Shaping a minibinder against peptidase M22 glycoprotease

The target is peptidase M22 glycoprotease from Eubacteriales, possibly a single domain of the full protein.

Target sequence: MKLLALDTSSMTATVALLDEDKVIGEYTLNHRKSHSEKLMPMIEEIVRSCELTPKDIDVFAVSLGPGSFTGLRIGIATIRAMAQALDKPVVGVPTLEALAFNLFQSTGFVCPIIDAQRDLVYTGVFQWVKGQMVEVVPQQVLHIDELMDRLQKETEAVYFVGDAIDKFSLILKERLGAQFQVPPKKFLIPSAASVGEIAKIKFEKGLVGDIAPIYMRKSAAEVQYDEKMKGRA

The site is a mostly helical surface, which a 77-residue minibinder meets with its second and fourth helices.

Starting binder sequence: MDDIFEKLFDKMDGTVNEDQLIEWFLKIIDKYVNGKIDEEEFDRWFEFLEKNHTDDTSKEYIKFFKDLFKYAKKILN

Folding the sequences together gives this model.
């Protein structure tokens, strides 16, 4: 079984090709070019370099978000178009799960944080238990202070991943102290191989079908507009 | 390509946002893959969008979807 996975939920574009035995290839670009300029060449290159054609791909997988609205739409549209053209199944993977998967069997907790503007993050808290990734805090939008309040109840280390670490580094360090851990840079960015590994598990469980971006909250503009209208009552 | 063009025409007086462009493109790809429209109809859709949407963001999406369409066509052949 050949599986093509991609993640365009952030500034990073990443594509991976997997089979039953291995990650055959992974191609990741964290560069200023837009996803629309780089994604198709990346897919074509990885398929060609593995001496395959698109017809050899059995399953398509994509990160569903949360994350960049524009990036997610590009990635999801790409996977839907390829899968439809080839009449092949599609598996969607939540972005937070894929990020947490980067830290396989880490001790303590894994806490992906994605910038949700202002002082909000898309987040969840995960723990590795006997090779299984367990969701300890449900995936949701939290104010950074609410996340800190929840994590301060724990004594174990918390490994952060995702694009919001730098933005909140002072609060994270101040509130969590020794609990606050950041892995090497290699593990902080999206990995299509992680998307693919999770997608394999989901596919084996029959979790396939139409996919759509995960929107955990209204856009910042919608929230601000709703709050203004509510205050005028 | 009647329904698709008609909905696009209804939005000619306003800006078509990125979500709408992506949604319309996915419908067009689906119709082409299922043999409901031919390549000539597909090309007319892109010509219409290029003519009526000249901002840099729209041009970027239109180019991306043209490239994706070419790749999908290659897969079918």
């Amino acid at each position: 079984m050949k599986l093509l996975a991609l993640d365009t939920s952030s500034m990073t574009a990443t594509v991976a090709l997997l089979d039953e035995d291995k990650v055959i290839g992974e191609y990741t670009l964290n560069h200023r070019k837009s996803h629309s300029e780089k994604l198709m060449p990346m897919i074509e290159e990885i398929v060609r370099s593995c001496e395959l054609t698109p017809k050899d791909i059995d399953v398509f997988a994509v990160s569903l978000g949360p994350g960049s609205f524009t990036g997610l739409r590009i990635g999801i549209a790409t996977i839907r178009a390829m899968a439809q053209a080839l009449d092949k199944p599609v598996v969607g993977v939540p972005t937070l799960e894929a990020l947490a998967f980067n830290l396989f069997q880490s001790t303590g907790f894994v806490c992906p944080i994605i910038d949700a503007q202002r002082d909000l993050v898309y987040t969840g808290v995960f723990q590795w238990v006997k090779g299984q990734m367990v969701e300890v805090v449900p995936q949701q939008v939290l104010h950074i202070d609410e996340l800190m309040d929840r994590l301060q109840k724990e004594t174990e280390a918390v490994y952060f991943v995702g694009d919001a670490i730098d933005k909140f580094s002072l609060i994270l360090k101040e509130r969590l102290g020794a609990q606050f851990q950041v892995p090497p840079k290699k593990f902080l960015i999206p990995s299509a191989a992680s998307v693919g590994e999770i997608a394999k598990i989901k596919f084996e469980k029959g979790l396939v079908g139409d996919i759509a971006p995960i929107y955990m909250r209204k856009s910042a503009a919608e929230v601000q507009y709703d709050e203004k209208m509510k205050g005028r009552a | 390509m009647d329904d698709i063009f008609e909905k696009l025409f209804d939005k000619m007086d306003g800006t078509v946002n990125e979500d709408q462009l992506i949604e319309w493109f996915l419908k067009i790809i689906d119709k082409y893959v299922n043999g409901k429209i031919d390549e000539e109809e597909f090309d007319r859709w892109f010509e219409f969008l290029e003519k009526n949407h000249t901002d840099d963001t729209s041009k970027e999406y239109i180019k991306f979807f043209k490239d994706l369409f070419k790749y999908a066509k290659k897969i079918l052949n």

On the target, M40, P54, I74, A77, A81, M82 and A85 form a nonpolar patch, bordered by polar S36, E44, K55, T70, R73, R80 and Q84. All structures and outcomes here come from computation, not experiment. Each candidate is compared with the template, the best design so far, and every mutation is in the binder.

The first candidate combines E18N, D30Q, L68Q and Y71T. Binder E18 and D30 hydrogen-bond to target T70 and Q84, respectively. Binder L68 rests on target M40, T78 and A81, while binder Y71 spans target M40, E44, P54 and M82. The set is predicted to diminish binding, and no reliable pose emerges. Polar groups at 68 and 71 probably suit the nonpolar patch poorly, though no single mutation can be blamed.

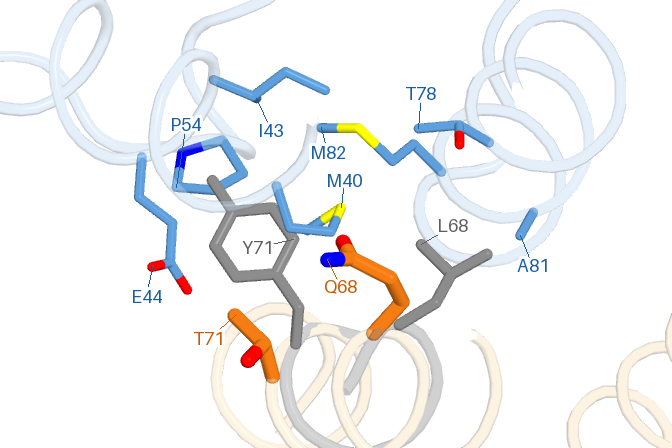
Y71T and L68Q are overlaid on the earlier pose near target M40, P54, A81 and M82, with old side chains gray, new ones orange and target residues blue. Throughout, dashed lines are the polar contacts of just the one model drawn; a bond that most other predictions lack is treated as absent in the text.

The next candidate pairs Y71E with L76W, replacing the same tyrosine and a leucine that only grazes target K55 and A85. Predicted binding falls, and the binder's placement is uncertain. Glutamate would bring negative charge near target E44 and the methionines, while tryptophan might crowd the edge of the site.

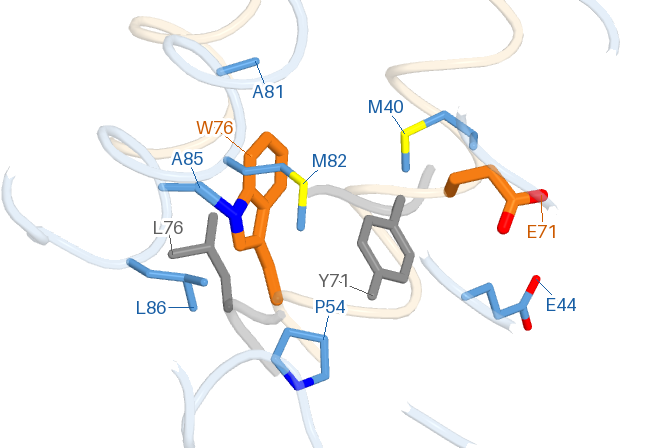
Y71E and L76W are shown with target M40, E44, P54, A85 and L86.

Another candidate carries E18S, Y61T, F64Q and Y71L. Besides the E18 and Y71 contacts, this involves binder Y61, which hydrogen-bonds to target T70 and leans on I74, and binder F64, which lies against target S36 and I74. Together the mutations are predicted to diminish binding, again without a dependable pose. Removing three aromatic rings at once plausibly leaves too little of the patch covered.

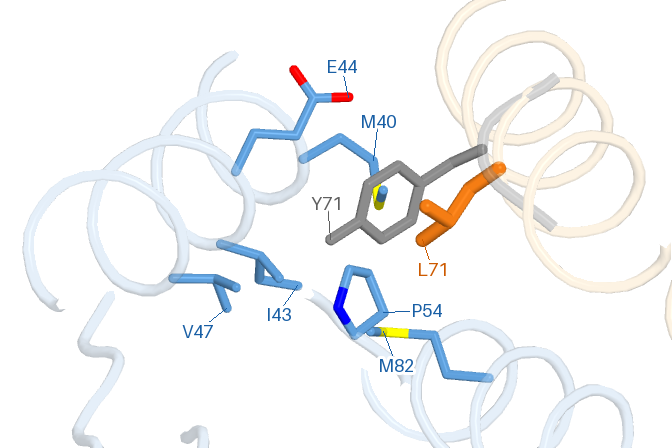
Y71L is shown among target M40, I43, E44, V47, P54 and M82.

F64L alone exchanges the ring over target S36 and I74 for a smaller nonpolar side chain. This is predicted to boost binding, so the candidate becomes the template. Binder L64 keeps the contact with target I74, while binder Y61 gains target R73 and binder D67 gains target M40. Binder E60 loses hydrogen bonds to target S34 and S36, and binder Y71 leaves target E44. Leucine may let the helix settle more comfortably while still covering the isoleucine.

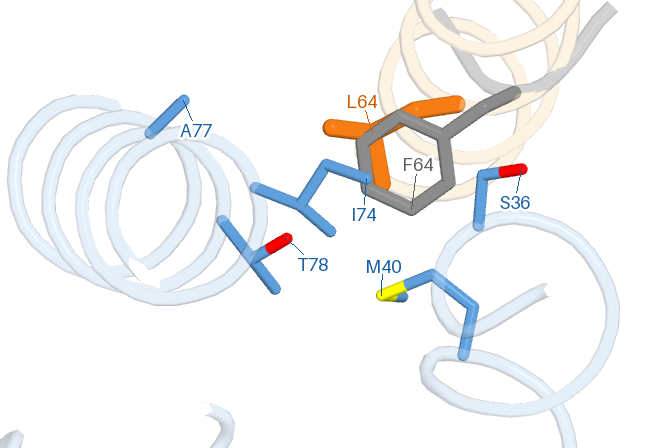
F64L is shown beside target S36, M40, I74, A77 and T78.

E50I alters a glutamate in the binder's third helix that has no lasting contact with the target. The prediction is for diminished binding, and the template stays. Isoleucine makes no lasting contact either, so the interface does not explain the result. An effect on the binder's own fold is possible.

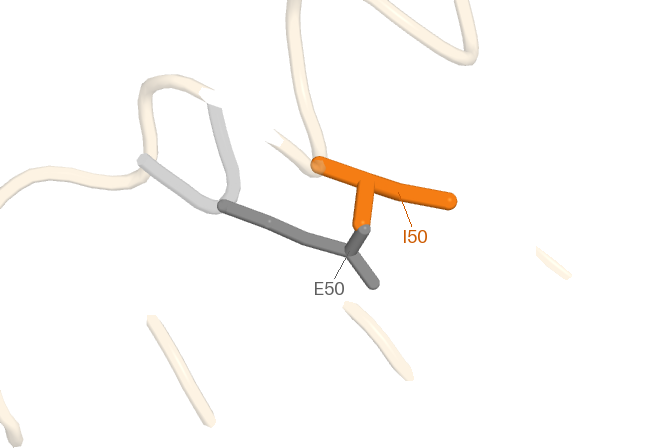
E50I is shown with no target residue close enough to draw.

L68P replaces the leucine seated on target M40, T78 and A81. Predicted binding drops sharply, and no convincing pose remains. Proline lacks the backbone NH needed for helical hydrogen bonding, so it probably distorts the fourth helix in the middle of the interface.

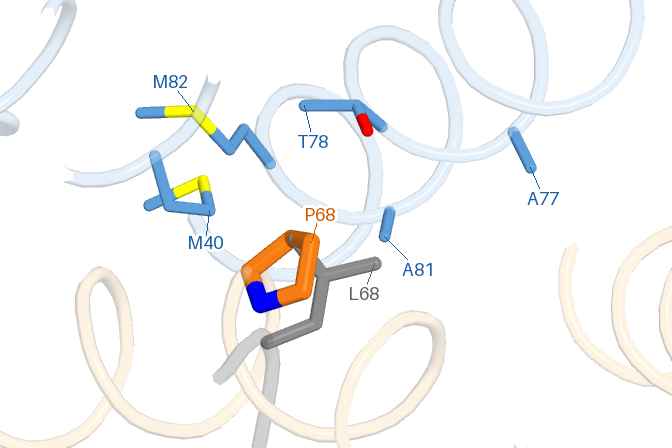
L68P is shown with target M40, A77, T78, A81 and M82.

E23W and D67F come together. Binder E23 forms a salt bridge with target R80, and binder D67 touches target M40. The pair is predicted to diminish binding greatly, leaving the pose unresolved. Phenylalanine might seem a natural partner for methionine, but added bulk, the loss of the bridge, or both may outweigh any benefit.

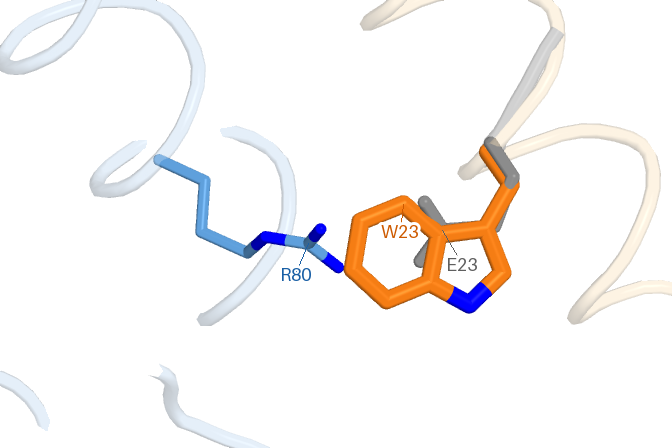
E23W is overlaid on the earlier pose next to target R80.

The following candidate makes E23R, L26I, E60D and D67S. Binder E23 and D67 meet target R80 and M40 as before. Binder L26 lies on target R80 and A81, with a backbone hydrogen bond to Q84, and binder E60 contacts target S36 and I74, with a backbone hydrogen bond at S36. A large loss of binding is predicted, with no trustworthy pose. Arginine facing target R80 would turn attraction into repulsion, although the other mutations may contribute.

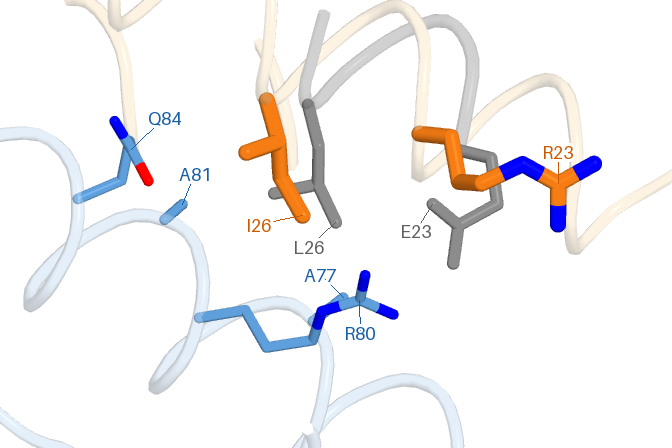
L26I and E23R are shown near target A77, R80, A81 and Q84.

F25L and I75V trim two nonpolar residues. Binder F25 brushes target A81, and binder I75 touches target L86 and makes a backbone hydrogen bond to K55. This candidate is predicted to diminish binding markedly. Binder L25 has no stable target contact, whereas V75 keeps the hydrogen bond and meets target P54 instead of L86. Binder F65 and Y71 gain target A77 and E44, respectively. These contacts hardly explain so large a loss, but the phenylalanine at 25 may support the binder's own core.

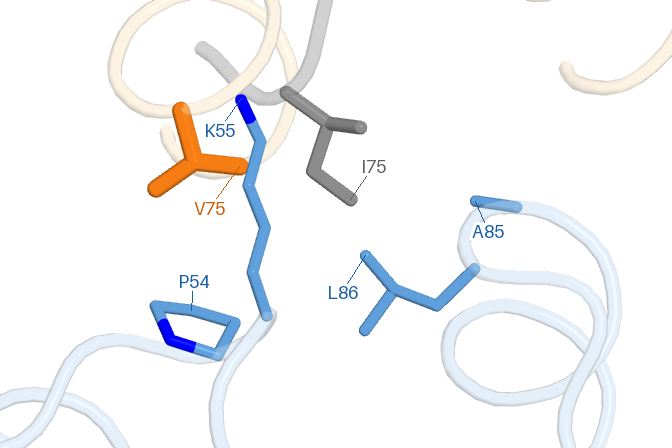
I75V is shown with target P54, K55, A85 and L86.

D19A is tested with I75M. Binder D19 lies against target R73 in a salt bridge, and binder I75 again adjoins target K55 and L86. Modelled binding is much diminished, and the binder finds no settled position. Alanine cannot pair with the arginine, and the longer methionine may fit poorly, but their effects cannot be separated.

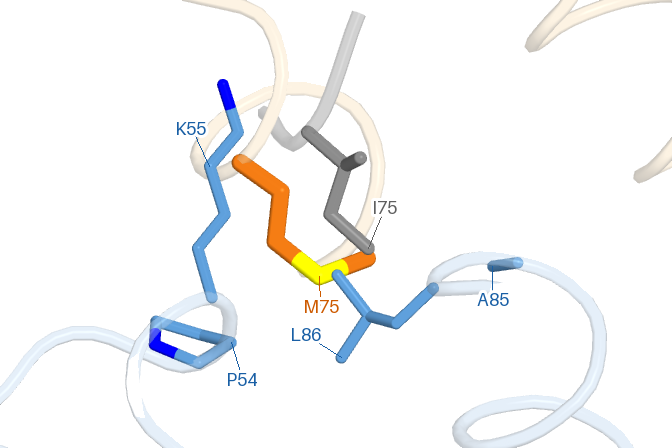
I75M is shown beside target P54, K55, A85 and L86.

E18T changes only the glutamate, which in this template rests against target R73 and forms a salt bridge with it. The mutation is predicted to diminish binding severely, and no reliable pose survives. Short, neutral threonine probably lacks the reach and charge that suit the arginine, an inference consistent with the earlier candidates carrying asparagine or serine here.

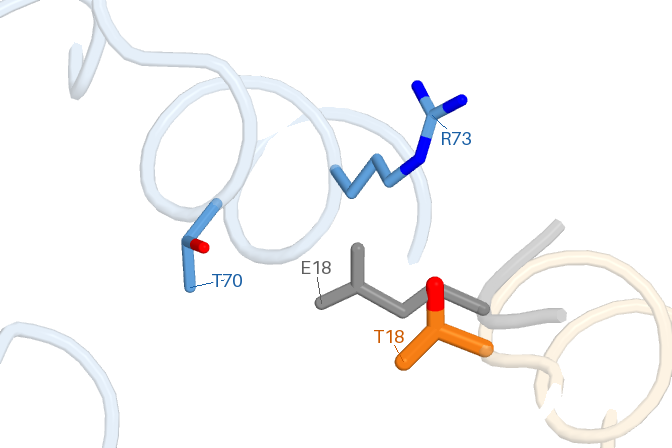
E18T is shown with target T70 and R73.

Y61I replaces the tyrosine now lying on target R73 and I74. Predicted binding declines. Isoleucine holds no steady contact with the target, perhaps because a side chain branched next to the backbone, like the threonine tried earlier, sits poorly at this helical position.

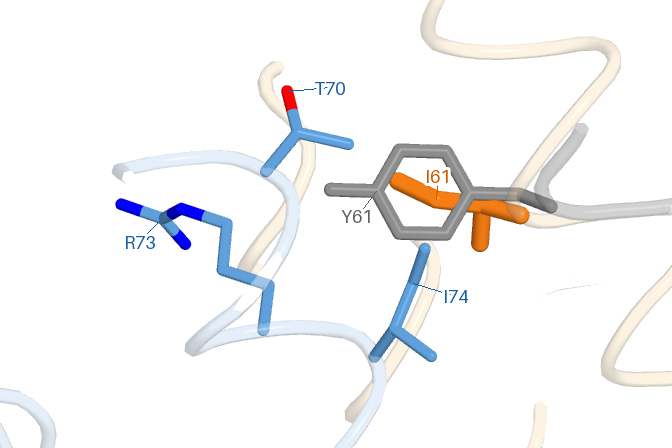
Y61I is shown near target T70, R73 and I74.

The next candidate joins E60Q with A72L. Binder E60 sits against target S36 and I74, while binder A72 has no persistent target contact. The pair is predicted to boost binding and is carried forward in the template. Binder Q60 keeps only its packing against target S36, and binder L72 reaches target A85. Binder Y61 and Y71 regain target T70 and E44, respectively, and binder I75 shifts from target L86 onto K55. Leucine may fill spare room beside the small alanine, though removing the charge at 60 could also help.

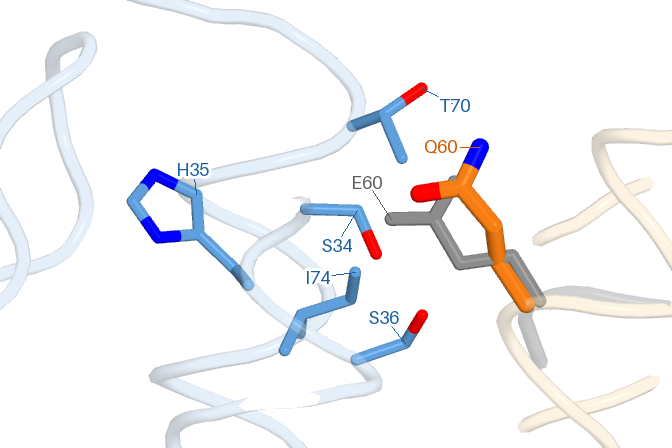
E60Q is shown with target S34, H35, S36, T70 and I74.

L64S puts a small polar residue in place of the leucine on target I74. It is predicted to diminish binding. Serine still touches I74, and binder F65 and L72 gain target A77 and M82, respectively. However, binder E18 loses its hydrogen bond to target T70 and its packing on R73, and binder Q60 leaves target S36. With leucine outranking both phenylalanine and serine, this position appears to prefer a medium-sized nonpolar group.

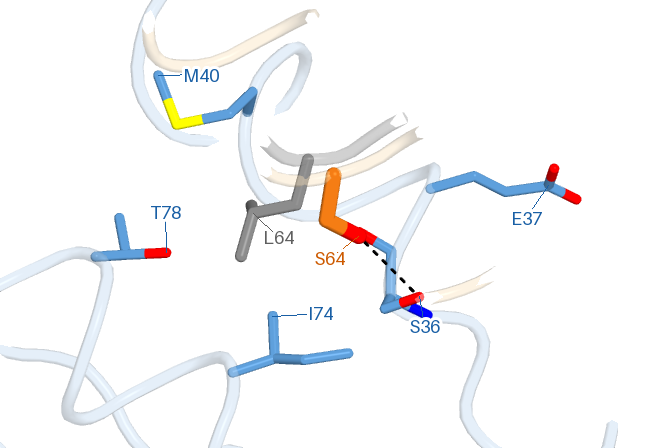
L64S is shown among target S36, E37, M40, I74 and T78.

Another candidate combines D30K, Y61L, L68V and I75V. Binder D30 now only skims target Q84, and binder Y61 covers target T70, R73 and I74. Binder L68 rests on target M40, T78 and A81, and binder I75 on target P54 and K55. The combination is predicted to boost binding and becomes the template. Binder K30 remains marginal, L61 lightly touches target R73 and I74, and V68 retains only target M40. Binder V75 preserves its packing and its backbone hydrogen bond to target K55. Binder F25 settles on target A81, while binder E18 loses its hydrogen bond to target T70.

Smaller nonpolar side chains may let the helices seat better, but the contacts do not clearly explain the gain or single out a mutation. I75V has now appeared on both sides of the comparison, so its earlier showing may reflect F25L or the different template.

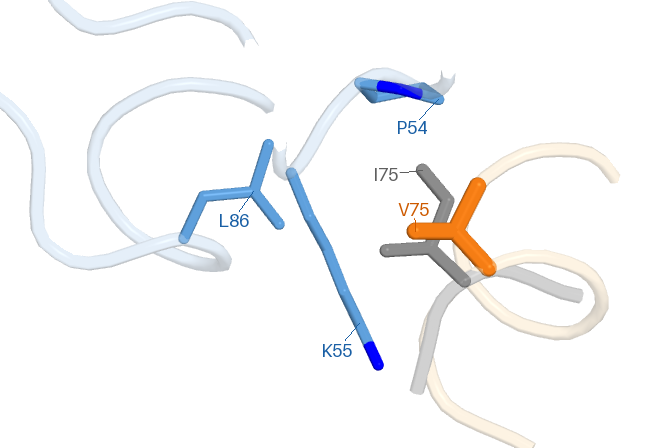
I75V is shown against target P54, K55 and L86.

This design is the best overall, carrying D30K, E60Q, Y61L, F64L, L68V, A72L and I75V. It has a confidently modelled interface and is predicted to bind far better than the start.

Final binder sequence: MDDIFEKLFDKMDGTVNEDQLIEWFLKIIKKYVNGKIDEEEFDRWFEFLEKNHTDDTSKQLIKLFKDVFKYLKKVLN

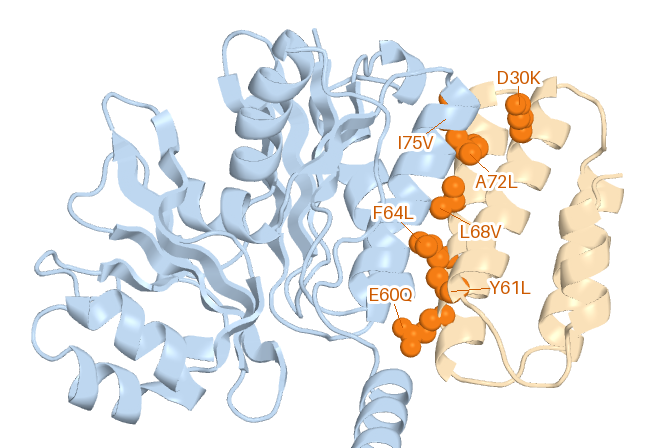
The final complex shows the target in pale blue and the binder in pale orange, with side chains that differ from the start as orange spheres.

Against this target, the predictions favor a nonpolar center with complementary charges at its rim. On the binder's second helix, acidic E18 and D19 face target R73, while I22, F25, L26 and V33 cover target A77, R80, A81 and A85. On the fourth, the favored arrangement is leucine at 64 against target I74, a modest aliphatic residue at 68 against target M40, and tyrosine at 71 across target M40, E44, P54 and M82. Binder L72 meets target A85, V75 meets target P54 and K55, and K74 forms a salt bridge with target E44.

The predictions disfavor proline within the fourth helix, serine at 64, isoleucine at 61 or 50, and a short neutral residue at 18. Less certainly, because the mutations came in groups, they argue against removing the acids at 19 and 23, replacing F25 or Y71, and placing polar side chains over the nonpolar patch.